Side-chain edits to a minibinder for an alpha/beta hydrolase

The target is an alpha/beta hydrolase from Pseudomonadota, or possibly one domain of it: MDYVCDVPGGAASPSGKTQSGGKTWFRIETEAEAIQESTLMGHAVEKHFRQAQARAEASYVPPSGPFIEQRIGLKAHLRRTMPQFFTLRDPEGNGLATAMVPSGAGCPIIVGVGNRDPYVEHAEAIRVLAAHLGIPLERSRCYPYGR

The starting design is a minibinder of 94 residues: SPSRAELLEEFLNYLFGQVLRELGYTPPHRADAAIREEVRRAYARKVAREFVEGLGVRDPRAAEALRRRIMRYVLENFPVLLERFRERRRVIQV

Co-folded model of the target and the binder:
Amino acid sequence: MDYVCDVPGGAASPSGKTQSGGKTWFRIETEAEAIQESTLMGHAVEKHFRQAQARAEASYVPPSGPFIEQRIGLKAHLRRTMPQFFTLRDPEGNGLATAMVPSGAGCPIIVGVGNRDPYVEHAEAIRVLAAHLGIPLERSRCYPYGR
Amino acid sequence: SPSRAELLEEFLNYLFGQVLRELGYTPPHRADAAIREEVRRAYARKVAREFVEGLGVRDPRAAEALRRRIMRYVLENFPVLLERFRERRRVIQV
Repeated sequence: MDYVCDVPGGAASPSGKTQSGGKTWFRIETEAEAIQESTLMGHAVEKHFRQAQARAEASYVPPSGPFIEQRIGLKAHLRRTMPQFFTLRDPEGNGLATAMVPSGAGCPIIVGVGNRDPYVEHAEAIRVLAAHLGIPLERSRCYPYGR
Repeated sequence: SPSRAELLEEFLNYLFGQVLRELGYTPPHRADAAIREEVRRAYARKVAREFVEGLGVRDPRAAEALRRRIMRYVLENFPVLLERFRERRRVIQV
């Protein structure tokens, strides 16, 4: 049975691997996904997503040509200029942490369920994301901890 | 810089997210066959509408022919499109 959602429900292994081997970072790319993340995690990442989307929309210079090309160009522009949003999930699809990583200078935001400190249980997962992005995500550099 | 094919895929993925939101299905939502078929049809209609309107096709016969061609493509390729959308979201396994 395939998920029809934008963010796949966990990548559960048939082998029943441990939680440390079953965590996966997924990208949040749409407002619907951001709303679901805020609902699932009990935080306000959807607000950050909407604000970033509005700012990116304001900077969009549409190309000449058919309206469909302008719509396609808008979504591509949003994807490349907005902060990157990520969710850490276990194999069952439970939310473990949420990250917002600015595209330029700016303080990343990383929080757990209910804005709890995700570095206690998920520091390794955060280091893996940092290495993947080529960006430091130490606790001291990320809101709300490093302010 | 992204190819035209990559930009098109990003747009198609955006429309898929819109359809899920419009139907009230939030991620992660497991789908039975009926939900999957509902989404498949709604997505095909959404994509066809966006392209026919966005290209500004004025001739009613040409617009209908284009709508049918796009719907057929989306309906026939839905499993592949779903797999690609799922793959786009996966960043890295810890």

The site includes a helical patch of the target, where hydrophobic I68 and I72 lie among charged residues such as E69, R71, K75 and R79. The binder's first two helices rest there. The binder's tail pairs with a target strand around W25, F26 and R27, while the loop after its first helix lies near target Q36.

All structures and outcomes here are computed predictions, and none has been checked in the laboratory. Each trial makes one edit to the baseline, meaning the best design so far.

What does F to R at position 51 do? This phenylalanine in the binder's second helix rests against target I68. The edit is predicted to impair binding and is dropped. The variant cannot be placed reliably on the target, so its contacts are unknown, but a charged group is probably a poor partner for isoleucine.

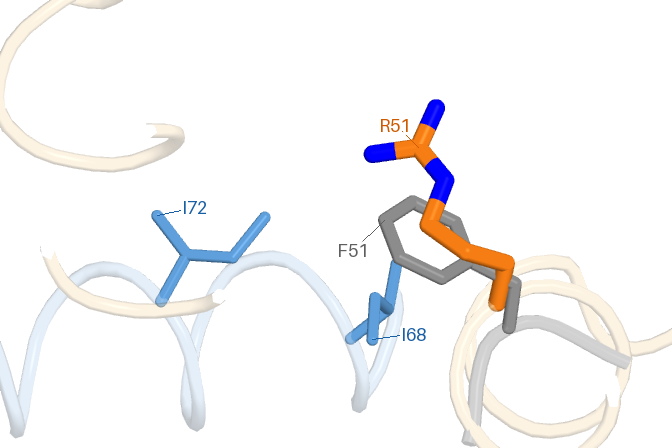
F to R at position 51, overlaid on the earlier pose, with the old side chain gray, the new one orange and target I68 and I72 blue. Each close-up shows one of several predicted models, with close polar atoms joined by dashes; some don't hold up in repeat predictions, and the text doesn't count them.

How does I to V at position 92 fare? In the tail strand, the isoleucine makes a backbone hydrogen bond with target W25 and touches W25, V128 and H132. Predicted binding improves, and the variant becomes the baseline. Valine keeps the same partners, so the contacts do not explain the gain, though the smaller side chain may fit more easily.

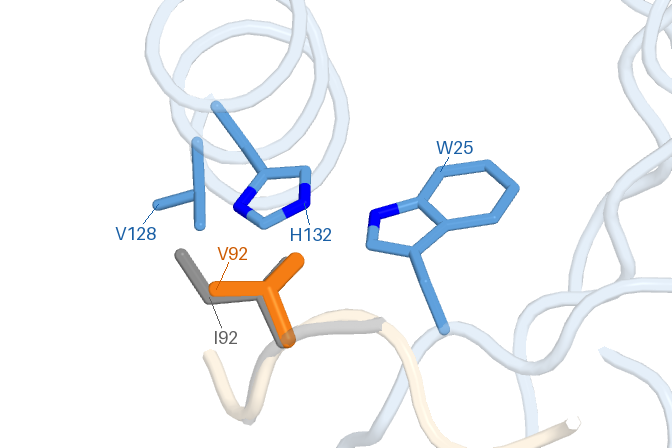
I to V at position 92, with target W25, V128 and H132.

What about R to V at position 90? The arginine sits just before the tail strand, against target F26. Binding is predicted to weaken, so arginine stays. Valine still touches F26, but binder R88 loses contact with target E29. A short, branched side chain may sit awkwardly at this junction.

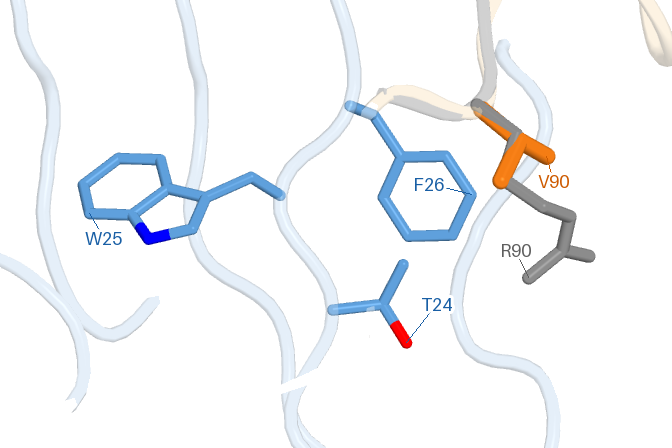
R to V at position 90, with target T24, W25 and F26.

What follows from F to V at position 16? This first-helix phenylalanine lies against target Y3. The edit is predicted to impair binding severely and is discarded. Valine finds no steady partner, the binder shifts, and the salt bridges from binder R4 and E10 to target E69 and R79 disappear. The ring's bulk may help position the helix.

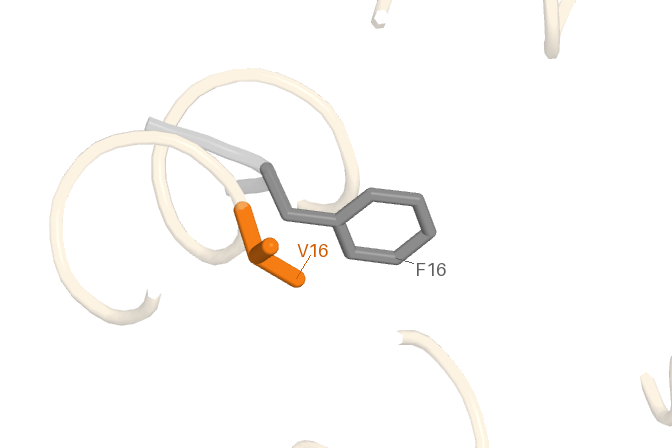
F to V at position 16, with the old binder overlaid on the new pose and no target residue near enough to draw.

How does the loop take P to T at position 28? The binder's proline only grazes target Q36. Modelled binding declines, and the baseline stands. Threonine brushes target G93 in a shifted pose, and binder R21 loses its salt bridge to target E31. Proline's rigidity may help shape the loop in this design.

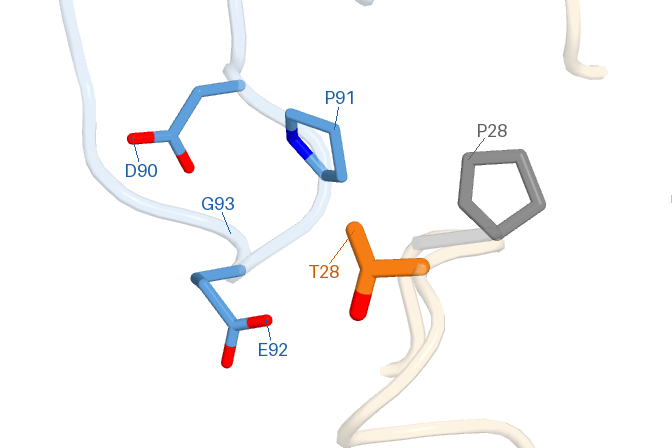
P to T at position 28, with the old binder overlaid on the new pose, near target D90, P91, E92 and G93.

What happens with V to L at position 92? The valine pairs with target W25 and also touches V128 and H132. Predicted binding falls sharply, so valine remains. No reliable pose emerges for the variant. Valine and isoleucine both branch at the beta carbon, which favors a strand, whereas leucine branches farther out and may fit neither the strand nor the pocket as well.

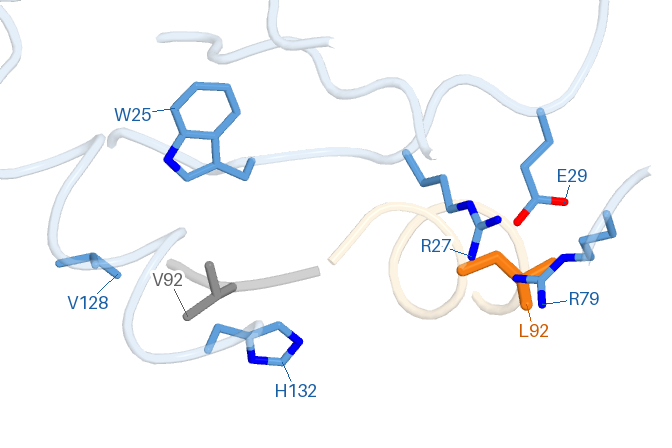
V to L at position 92, overlaid on the earlier pose, with target W25, R27, E29, R79, V128 and H132.

What does R to M at position 90 bring? The baseline arginine leans on target F26. This edit is predicted to improve binding greatly and is carried forward. Methionine touches both T24 and F26, and the binder's loop gains contacts, T26 with target E33 and P28 with target F26 and R89. Polar links from binder N13 and R21 to target E29 and E31 are lost. Given the valine result, the position seems to favor a hydrophobic side chain that is also long and flexible.

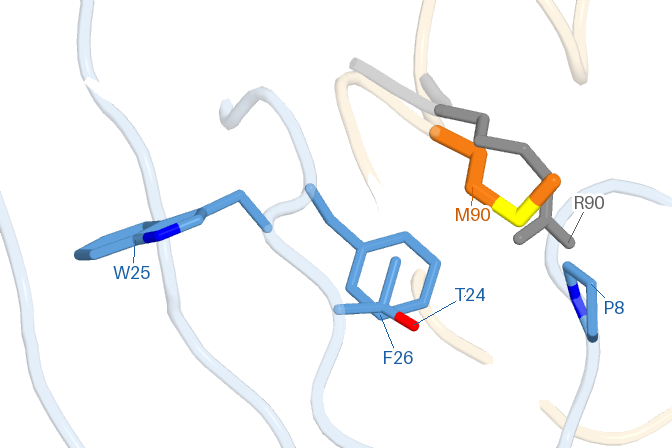
R to M at position 90, with target P8, T24, W25 and F26.

Where does R to A at position 21 lead? This first-helix arginine now rests on target A32. Predicted binding improves, and alanine joins the baseline. It touches target A32 and E33 in a shifted pose, where binder Y14, Y25 and P27 gain contacts with target T30, Q36 and F26, respectively, although the loop lets go of E33. A small side chain probably lets the helix settle closer.

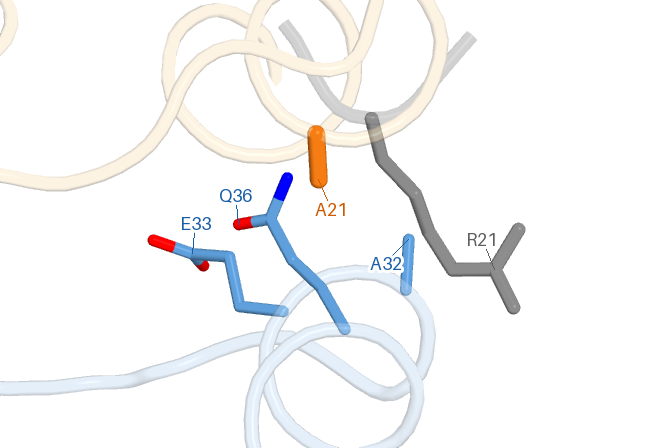
R to A at position 21, with the old binder overlaid on the new pose, near target A32, E33 and Q36.

What comes of L to P at position 8? The leucine, in the first helix, makes only glancing contact with target I72. The edit is predicted to impair binding greatly and is set aside. Proline does sit against I72, but binder R4, E10 and F11 lose contacts with target E69, R80 and R71. Lacking a backbone amide hydrogen, proline probably distorts the helix.

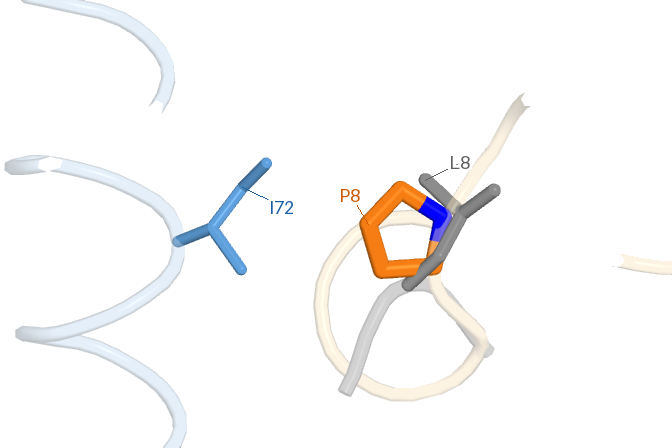
L to P at position 8, with target I72.

What is the effect of R to E at position 4? The arginine, early in the first helix, forms a salt bridge with target E69. Predicted binding is about the same, and the baseline is kept. Glutamate makes no steady target contact, which suggests that this bridge adds little, perhaps because water competes for both charges.

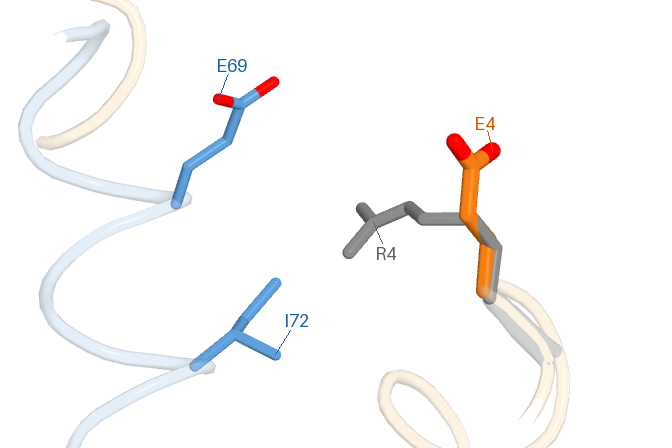
R to E at position 4, with target E69 and I72.

How does R to P at position 89 play out? At the end of the binder's third helix, this arginine hydrogen-bonds to the backbone of target R27, touches E29 and forms a salt bridge with E33. Binding is predicted to be far weaker, so arginine stays. Of those contacts, proline retains only a backbone bond to R27, and binder E10 parts from target R79. New contacts elsewhere apparently cannot make up for these losses.

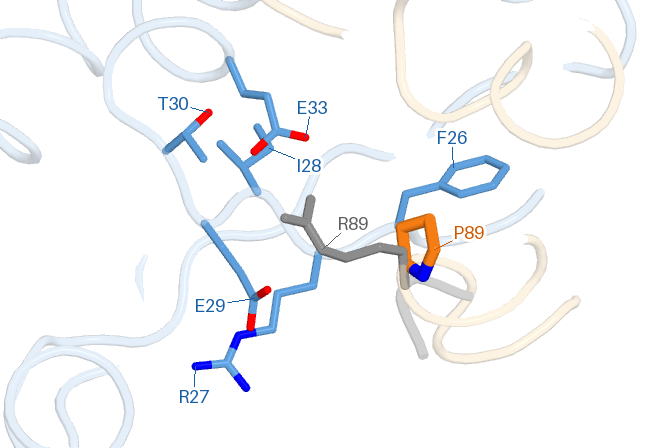
R to P at position 89, with target F26, R27, I28, E29, T30 and E33.

Does T to S at position 26 make a difference? This loop threonine lies against target Q36. Predicted binding is essentially unchanged, and the edit is not kept. Serine holds that contact and adds a hydrogen bond to target R89, while binder E10 loses its salt bridge to target R79. The changes may offset each other, or both may be minor.

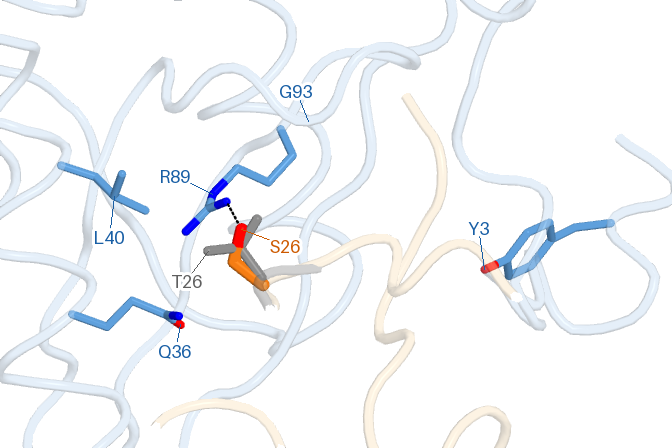
T to S at position 26, with target Y3, Q36, L40, R89 and G93.

What about Q to H at position 18? The first-helix glutamine lightly brushes target T30 and A32. The edit is predicted to impair binding severely and is dropped. Histidine only grazes T30, but the pose moves: binder R4 trades target E69 for Y3 and D6, and binder E10 leaves target R79. The sparse local contacts do not explain so large an effect.

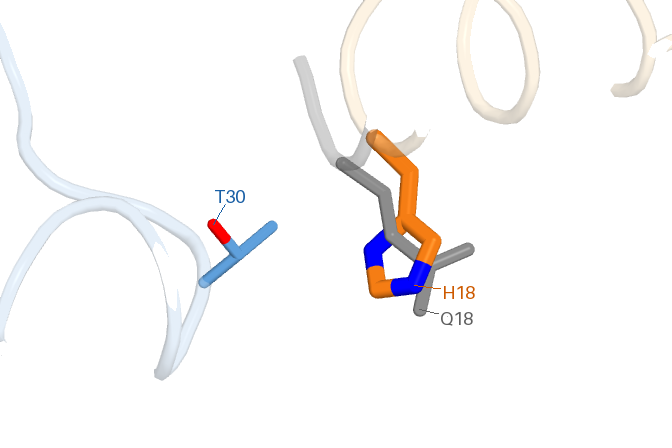
Q to H at position 18, with the old binder overlaid on the new pose, near target T30.

How does G to E at position 17 fare? This glycine, also in the first helix, scarcely meets target T30 and E33. Modelled binding weakens, and glycine is retained. Glutamate touches T30 and forms a salt bridge with target K75, but the binder shifts, gaining contacts around target F67 and I72 while losing bridges to E69 and R79. There may be too little room for a long side chain in the baseline pose.

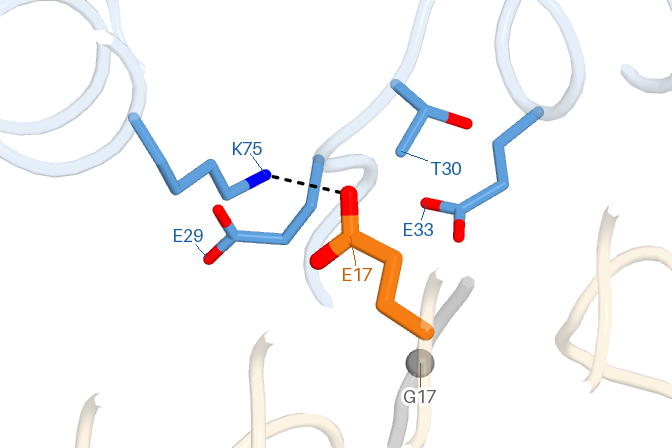
G to E at position 17, with target E29, T30, E33 and K75.

What happens with L to V at position 7? The first-helix leucine skims target I72, A76 and R80. Predicted binding holds about level, so leucine stays. Valine rests on A76, and binder P2 and Y14 gain interactions with target R80 and K75. Either hydrophobic side chain seems adequate here.

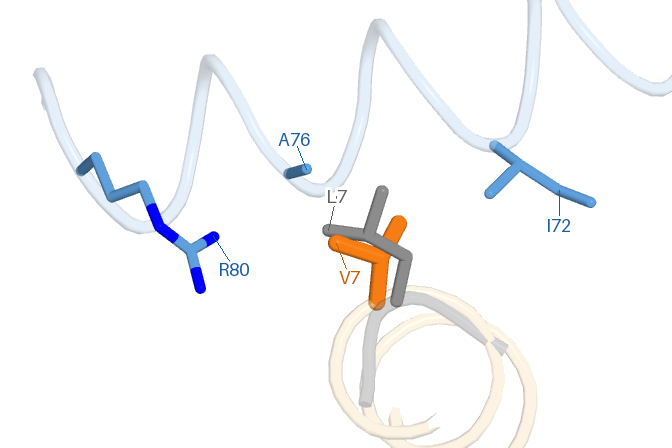
L to V at position 7, with target I72, A76 and R80.

What does V to Q at position 91 do? This tail-strand valine bonds to the backbone of target W25 and touches W25, F26, R27, F86 and H132. Computed binding is much the same, and the baseline stands. Glutamine keeps everything but the H132 contact, suggesting that backbone pairing matters more here than a strictly hydrophobic side chain.

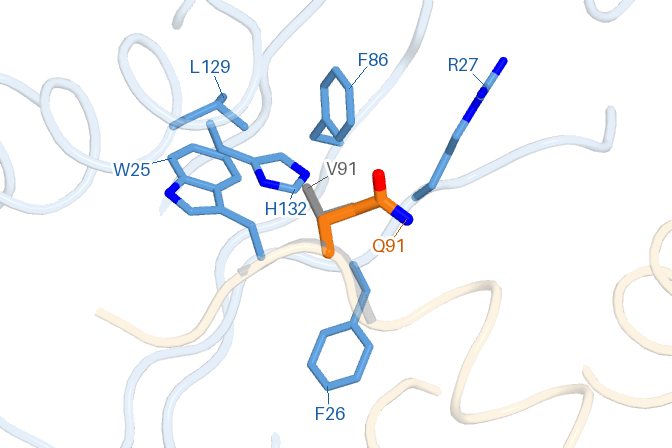
V to Q at position 91, with target W25, F26, R27, F86, L129 and H132.

Where does Y to R at position 25 lead? The loop tyrosine is linked to target Q36 by a backbone hydrogen bond. Predicted binding drops steeply, and the edit is discarded. Arginine lies against target L40 instead, and the shifted binder loses contacts with target E69, R79 and R80 while gaining others. The aromatic ring may help hold the loop in place.

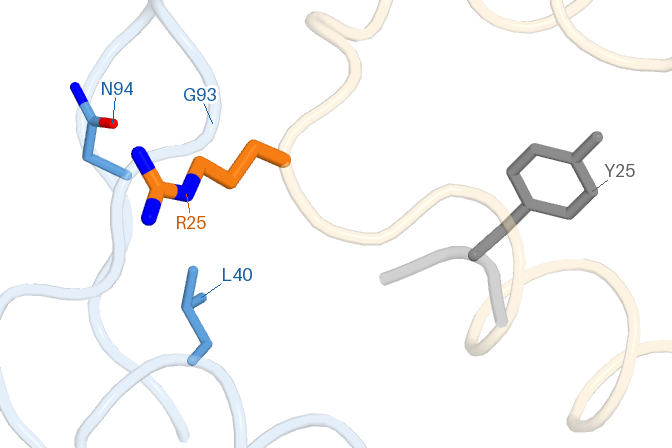
Y to R at position 25, with the old binder overlaid on the new pose, near target L40, G93 and N94.

What comes of P to R at position 28? The loop proline now rests on target F26. Binding is predicted to stay about the same, so proline remains. Arginine keeps F26, touches target V4, and adds a salt bridge to D6 and a hydrogen bond to T24. Binder E10, T26 and P27 each lose an interaction. Unlike threonine, tried on an earlier baseline, arginine may reach enough partners to offset the loss of proline.

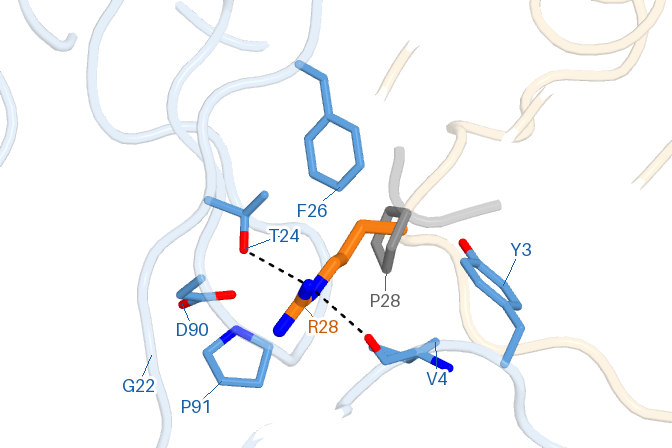
P to R at position 28, with target Y3, V4, G22, T24, F26, D90 and P91.

The best design carries I to V at position 92, R to M at position 90 and R to A at position 21. It is predicted to bind far better than the start, and its interface is modelled with confidence. Its sequence is: SPSRAELLEEFLNYLFGQVLAELGYTPPHRADAAIREEVRRAYARKVAREFVEGLGVRDPRAAEALRRRIMRYVLENFPVLLERFRERRMVVQV

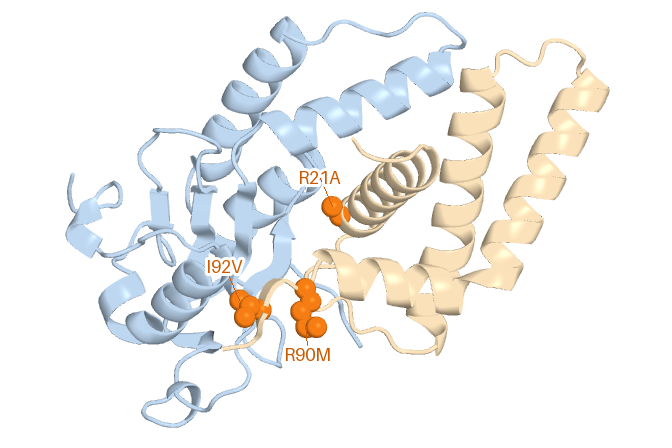
The final complex, with the target pale blue, the binder pale orange and the side chains that differ from the start as orange spheres.

Against this target, the predictions favor a tail that pairs with the target's backbone from K23 to R27. On the binder, that goes with arginine at 89 to reach target E33, a long, flexible hydrophobic residue at 90 over target T24 and F26, and a small beta-branched one at 92 against target W25, V128 and H132. Position 91 accepts glutamine as well as valine.

At the helical patch, the favored design sets binder F11, F51 and L55 against target I68, binder Y14 against target K75, and binder E10 near target R79 and R80. The predictions also prefer small residues at binder positions 17 and 21, aromatic ones at 16 and 25, and glutamine over histidine at 18, while 4, 7 and 26 show some tolerance. They argue against proline at 8 or 89, arginine at 51, threonine at 28, valine at 90 and leucine at 92. An added salt bridge is no guarantee of better predicted binding, since the fit of the whole binder appears to count for more.